Researcher: What surface of the target does the binder cover?

Modeller: A patch of helices, strands and loops on the pG1 pseudoGTPase domain of human Rho GTPase-activating protein 5. All structures and outcomes here are computed predictions, not measurements.

Researcher: The target sequence is STNIDKVNLFILGKDGLAQELANEIRTQSTDDEYALDGKIYELDLRPVDAKSPYFLSQLWTAAFKPHGCFCVFNSIESLSFIGEFIGKIRTEASQIRKDKYMANLPFTLILANQRDSISKNLPILRHQGQQLANKLQCPFVDVPAGTYPRKFNETQIKQALRGVLESVKHNLDV

The starting 64-residue minibinder is DERRMRAFARYRKKLGKRYNRLSDEPLALELAGADPGVVEAVFKKMQELDQYIARFDAFVARQQ

In the first round, is Y11F+S23Q+L27N expected to enhance or reduce affinity?

Modeller: Probably to reduce it. These substitutions all lie in the binder's first helix. Neither the start nor the variant can be placed reliably on the target, so contacts offer no explanation. The start stays.

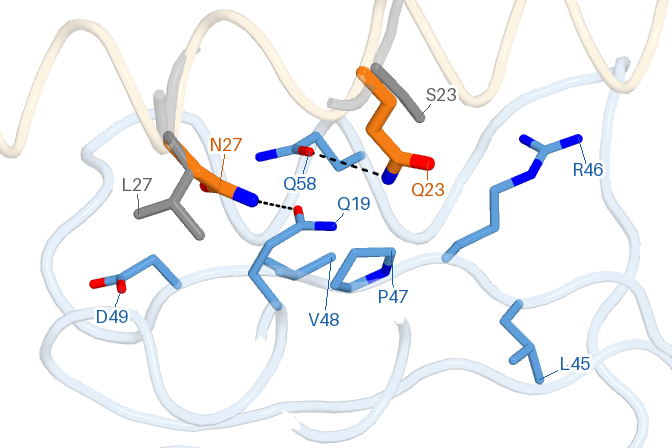
S23Q and L27N near target Q19, R46 and P47, with old side chains gray, new ones orange and target residues blue. The close-ups each come from a single predicted structure, whose polar contacts are dashed; some don't hold up in repeat predictions, and the text doesn't count them.

Researcher: Does K17N+F43H+D50R lose affinity?

Modeller: Yes, a loss is predicted. It removes a positive charge from the first helix, and in the second makes a ring more polar and reverses a charge. The placement remains too uncertain to show why, and the start stays.

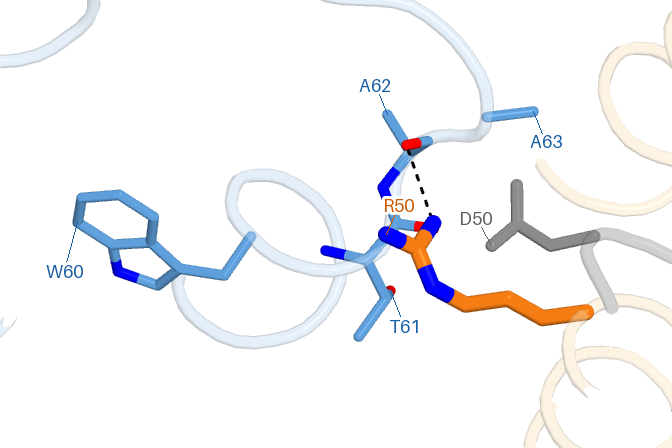
D50R beside target W60, T61, A62 and A63.

Researcher: Summarise the binding consequence of K13R+N20V+M46Q.

Modeller: Predicted binding is essentially unaltered. These changes across both helices still yield no dependable binding mode, and none is kept.

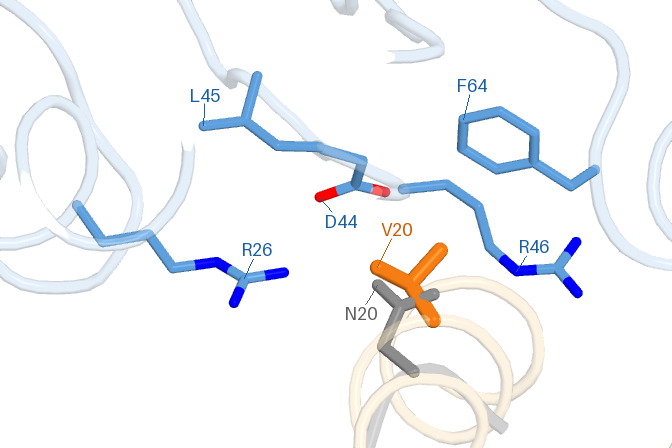
N20V near target R26, D44 and R46.

Researcher: Is K13Y expected to enhance or reduce affinity?

Modeller: Expected to enhance it, making this the best design so far. The binder now has a defined position on the target. Yet the tyrosine, in the first helix, only grazes target E42, which hardly explains the gain.

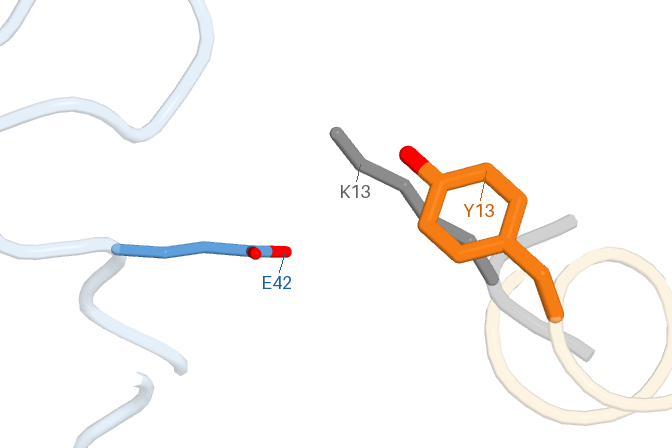
K13Y beside target E42.

Researcher: Does adding D24E cost affinity?

Modeller: No, predicted affinity is preserved. Either acid reaches from the first helix to form a salt bridge with target R26, suggesting that length matters little here. Binder S23 and M46 gain packing against target R46 and Q58 respectively, without clear benefit, so D24 stays.

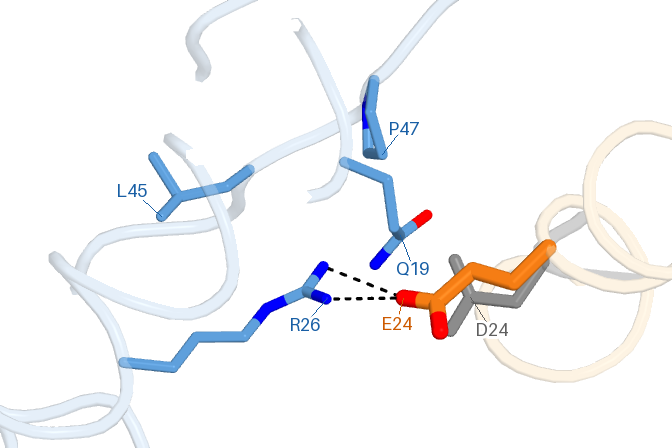
D24E near target Q19 and R26.

Researcher: What does Y19G+S23Q+E30N do to binding?

Modeller: Predicted binding is reduced, and the set is dropped. Beforehand, binder Y19 rests against target R46 and A63, S23 hydrogen-bonds to target R46, and E30 brushes target S52. Afterwards, no placement is reliable. Glycine may cost both packing and helix stability, but its effect is not isolated.

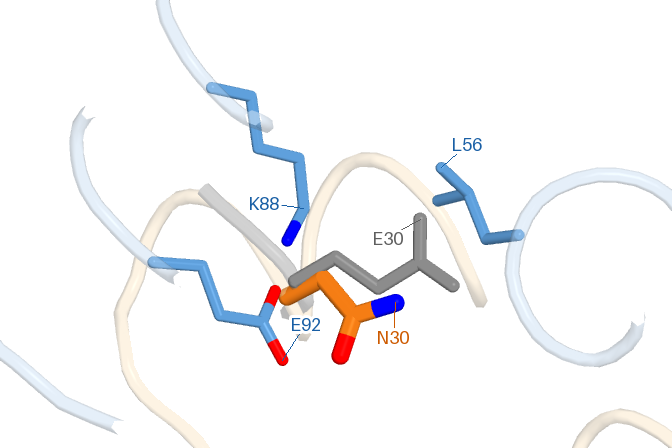
E30N with target L56, K88 and E92, the old binder overlaid on the new pose.

Researcher: Is Y11F+Y19H+K44R expected to enhance or reduce affinity?

Modeller: Expected to do neither, so it is not kept. Binder positions 11 and 44 make no lasting target contact before or after. H19 still lies against target A63, and hydrogen-bonds to target R46 where tyrosine packs, so this position seems to accept another ring.

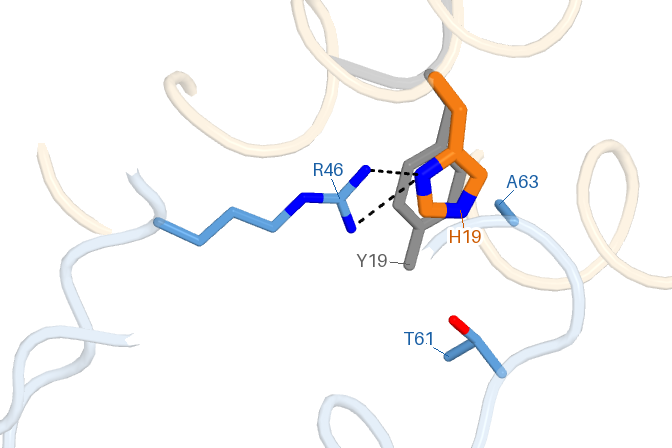
Y19H beside target R46, T61 and A63.

Researcher: Does G16W+D50I+I53Y lose affinity?

Modeller: Yes, modelled affinity falls, and the set is dropped. Binder G16 has no consistent partner, but in the second helix D50 and I53 sit against target A62 and A63, with D50 hydrogen-bonding to their backbone. An isoleucine side chain cannot make those bonds, which may be why the variant has no settled position. The added bulky rings could also contribute.

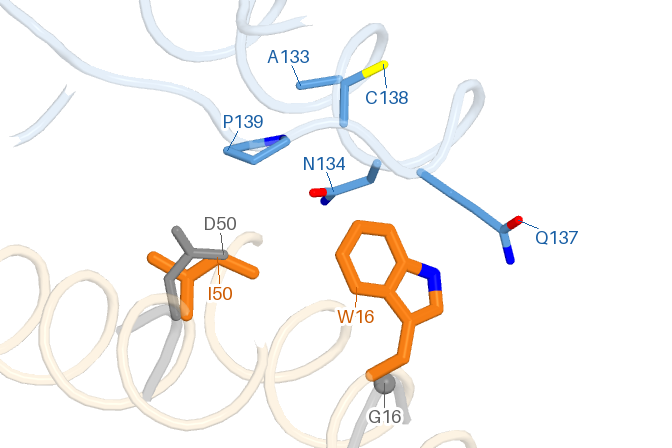
D50I and G16W with target A133, N134 and Q137, the old binder overlaid on the new pose.

Researcher: Summarise the binding consequence of E30N alone.

Modeller: Reduced binding is predicted, so E30 stays. This first-helix glutamate only brushes target S52, yet with asparagine the placement becomes uncertain. So light a contact does not account for the loss.

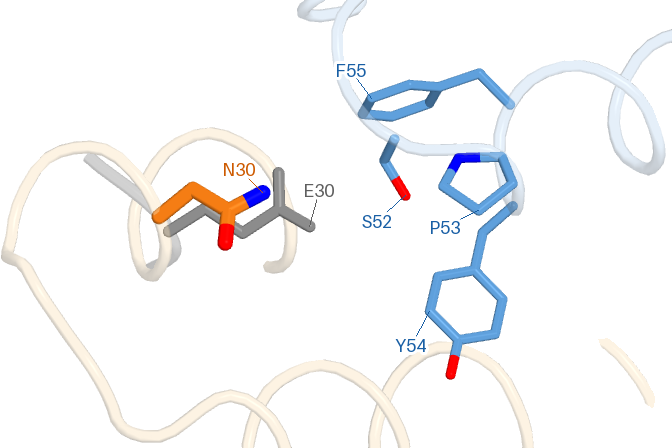
E30N near target S52, P53 and Y54.

Researcher: Is E30Q expected to enhance or reduce affinity?

Modeller: Expected to do neither, although the placement again becomes uncertain. Both amides remove the charge, but only glutamine retains glutamate's length, so reach toward target S52 may matter more than charge. E30 stays.

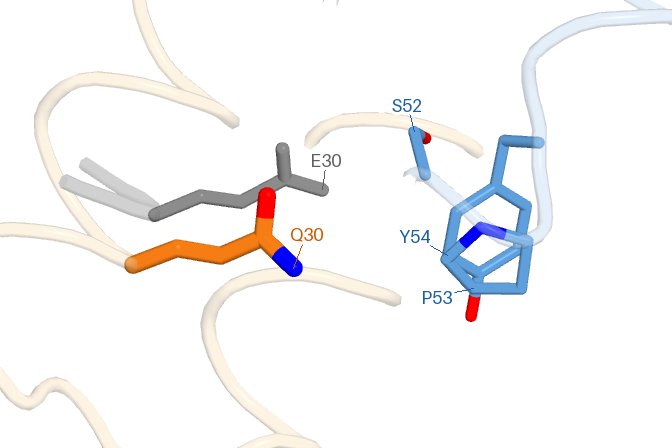
E30Q near target S52, P53 and Y54.

Researcher: Does L27Y+E40W+D50H lose affinity?

Modeller: Yes, predicted affinity is lost, and nothing is kept. Binder L27 lies against target Q19 and D49, E40 against target Y54, and D50 bonds to the target's A62 and A63 backbone. With rings at all three positions, no dependable complex emerges. Crowding or lost hydrogen bonds could be responsible.

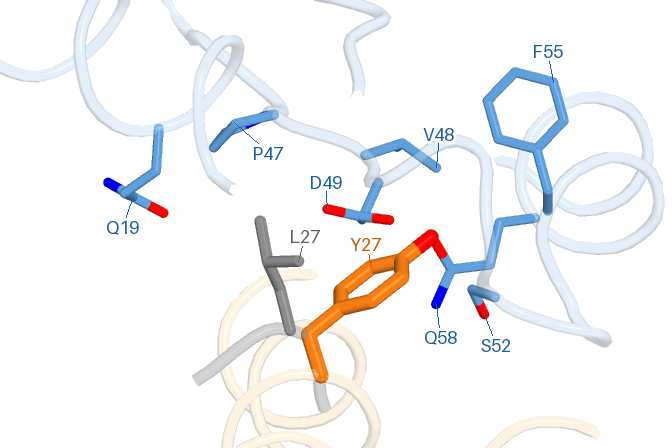
L27Y near target Q19, P47 and D49.

Researcher: What is the binding consequence of Y19F+N20R+L27N?

Modeller: Enhanced binding is predicted, and this becomes the best design so far. F19 keeps tyrosine's packing against target R46 and A63. R20 trades asparagine's hydrogen bonds to target D44 and R46 for a salt bridge with D32 and packing against R46, though it nears the target's positive R26. N27 replaces leucine's packing with hydrogen bonds to target Q19 and the P47 backbone. Better polar pairing plausibly helps, but no single substitution can take the credit.

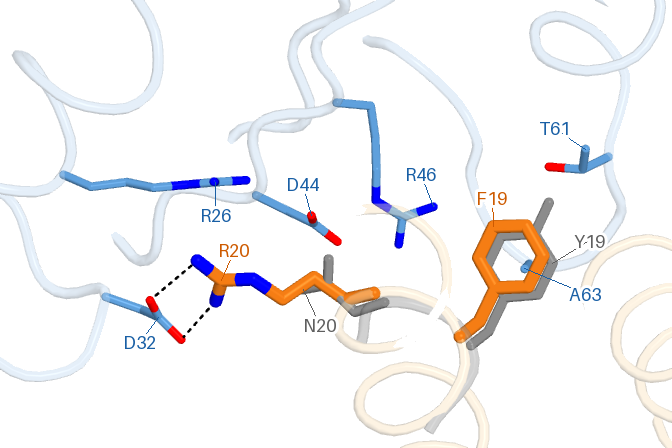
N20R and Y19F among target R26, D32, R46 and A63.

Researcher: Is Y13R+S23Q+P26F expected to enhance or reduce affinity?

Modeller: Expected to enhance it greatly, giving a new best design so far. Binder Y13, by now hydrogen-bonded to target E42, gives way to an arginine that forms salt bridges with target D31, E33 and E42 and bonds to the D31 backbone. Where serine skims target R46, Q23 lies against it and hydrogen-bonds to the P47 backbone. Proline has no lasting contact, whereas F26 meets target Y54 and Q58; removing proline may also steady the helix.

The binder shifts too: its K17 switches from target D32 to D31, and its F19 leaves target A63. R13 and Q23 each appear in earlier sets without a gain, so their value may depend on their neighbours.

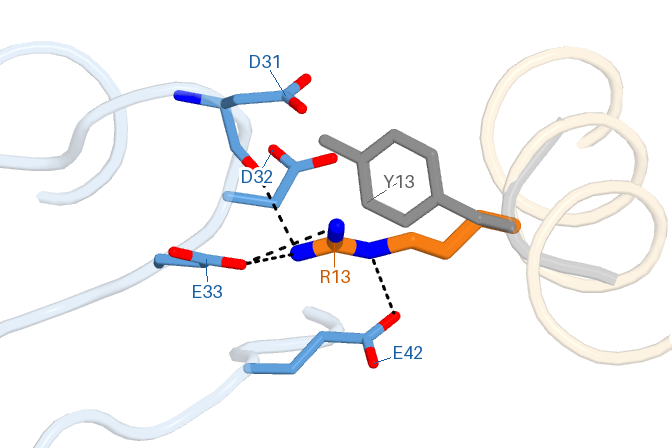
Y13R with target D31, E33 and E42, the old binder overlaid on the new pose.

Researcher: Does D24H+D50L+A54L lose affinity?

Modeller: Yes, the predicted loss is large, and the set is dropped. H24 merely rests against target Q19, losing aspartate's hydrogen bond there and its salt bridge with R26. L50 touches target R46 but loses aspartate's salt bridge to it and the bonds to the A62 and A63 backbone. L54 keeps alanine's contact with target A63 but not A62. Binder R13 also loses its salt bridges. Packing apparently cannot replace this polar network, though the individual effects are not separated.

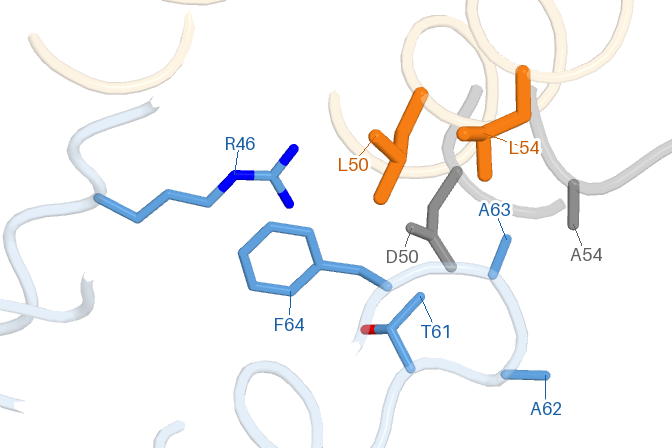
D50L and A54L beside target R46, A62 and A63.

Researcher: Summarise the binding consequence of R13K+R20K+R55D.

Modeller: Predicted binding is reduced, so none is kept. K13 retains salt bridges with target D31 and E33 but loses E42 and the D31 backbone bond. K20 keeps arginine's contacts, and binder position 55 has no stable partner either way. That suggests arginine's longer, branched side chain better spans the acidic cluster from position 13, although the charge reversal at 55 could matter.

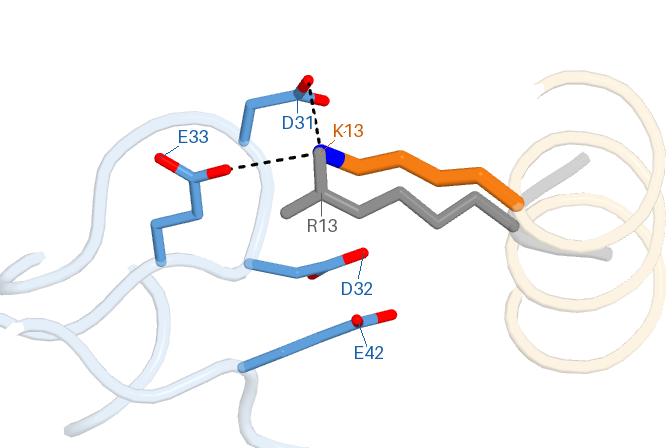
R13K among target D31, D32, E33 and E42.

Researcher: Which design is best overall?

Modeller: The one carrying K13R+Y19F+N20R+S23Q+P26F+L27N, predicted to bind far better than the start, with a confidently modelled interface: DERRMRAFARYRRKLGKRFRRLQDEFNALELAGADPGVVEAVFKKMQELDQYIARFDAFVARQQ

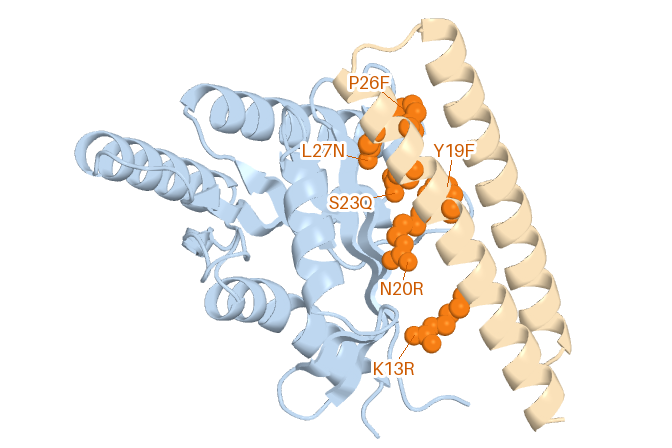
The whole final complex, target pale blue and binder pale orange, with side chains that differ from the start as orange spheres.

Researcher: What does this target want from a binder?

Modeller: Along the binder's first helix, the predictions favor matched charges: arginine at 13 for target D31, E33 and E42, positive side chains at 17 and 20 for D31 and D32, and an acid at 24 for R26. They also favor amides at 23 and 27 for the target's P47 backbone, rings at 19 and 26 against target R46 and Y54 respectively, and glutamate at 30 beside target S52.

On the second helix, F43 covers target Y54, S57 and Q58, while D50 pairs with target R46 and the A62 and A63 backbone, supported by binder I53 and A54.

The predictions argue against shortening E30 to asparagine. They also disfavor replacing D50, removing the acid at 24 or putting glycine at 19, though that evidence comes only from combined substitutions.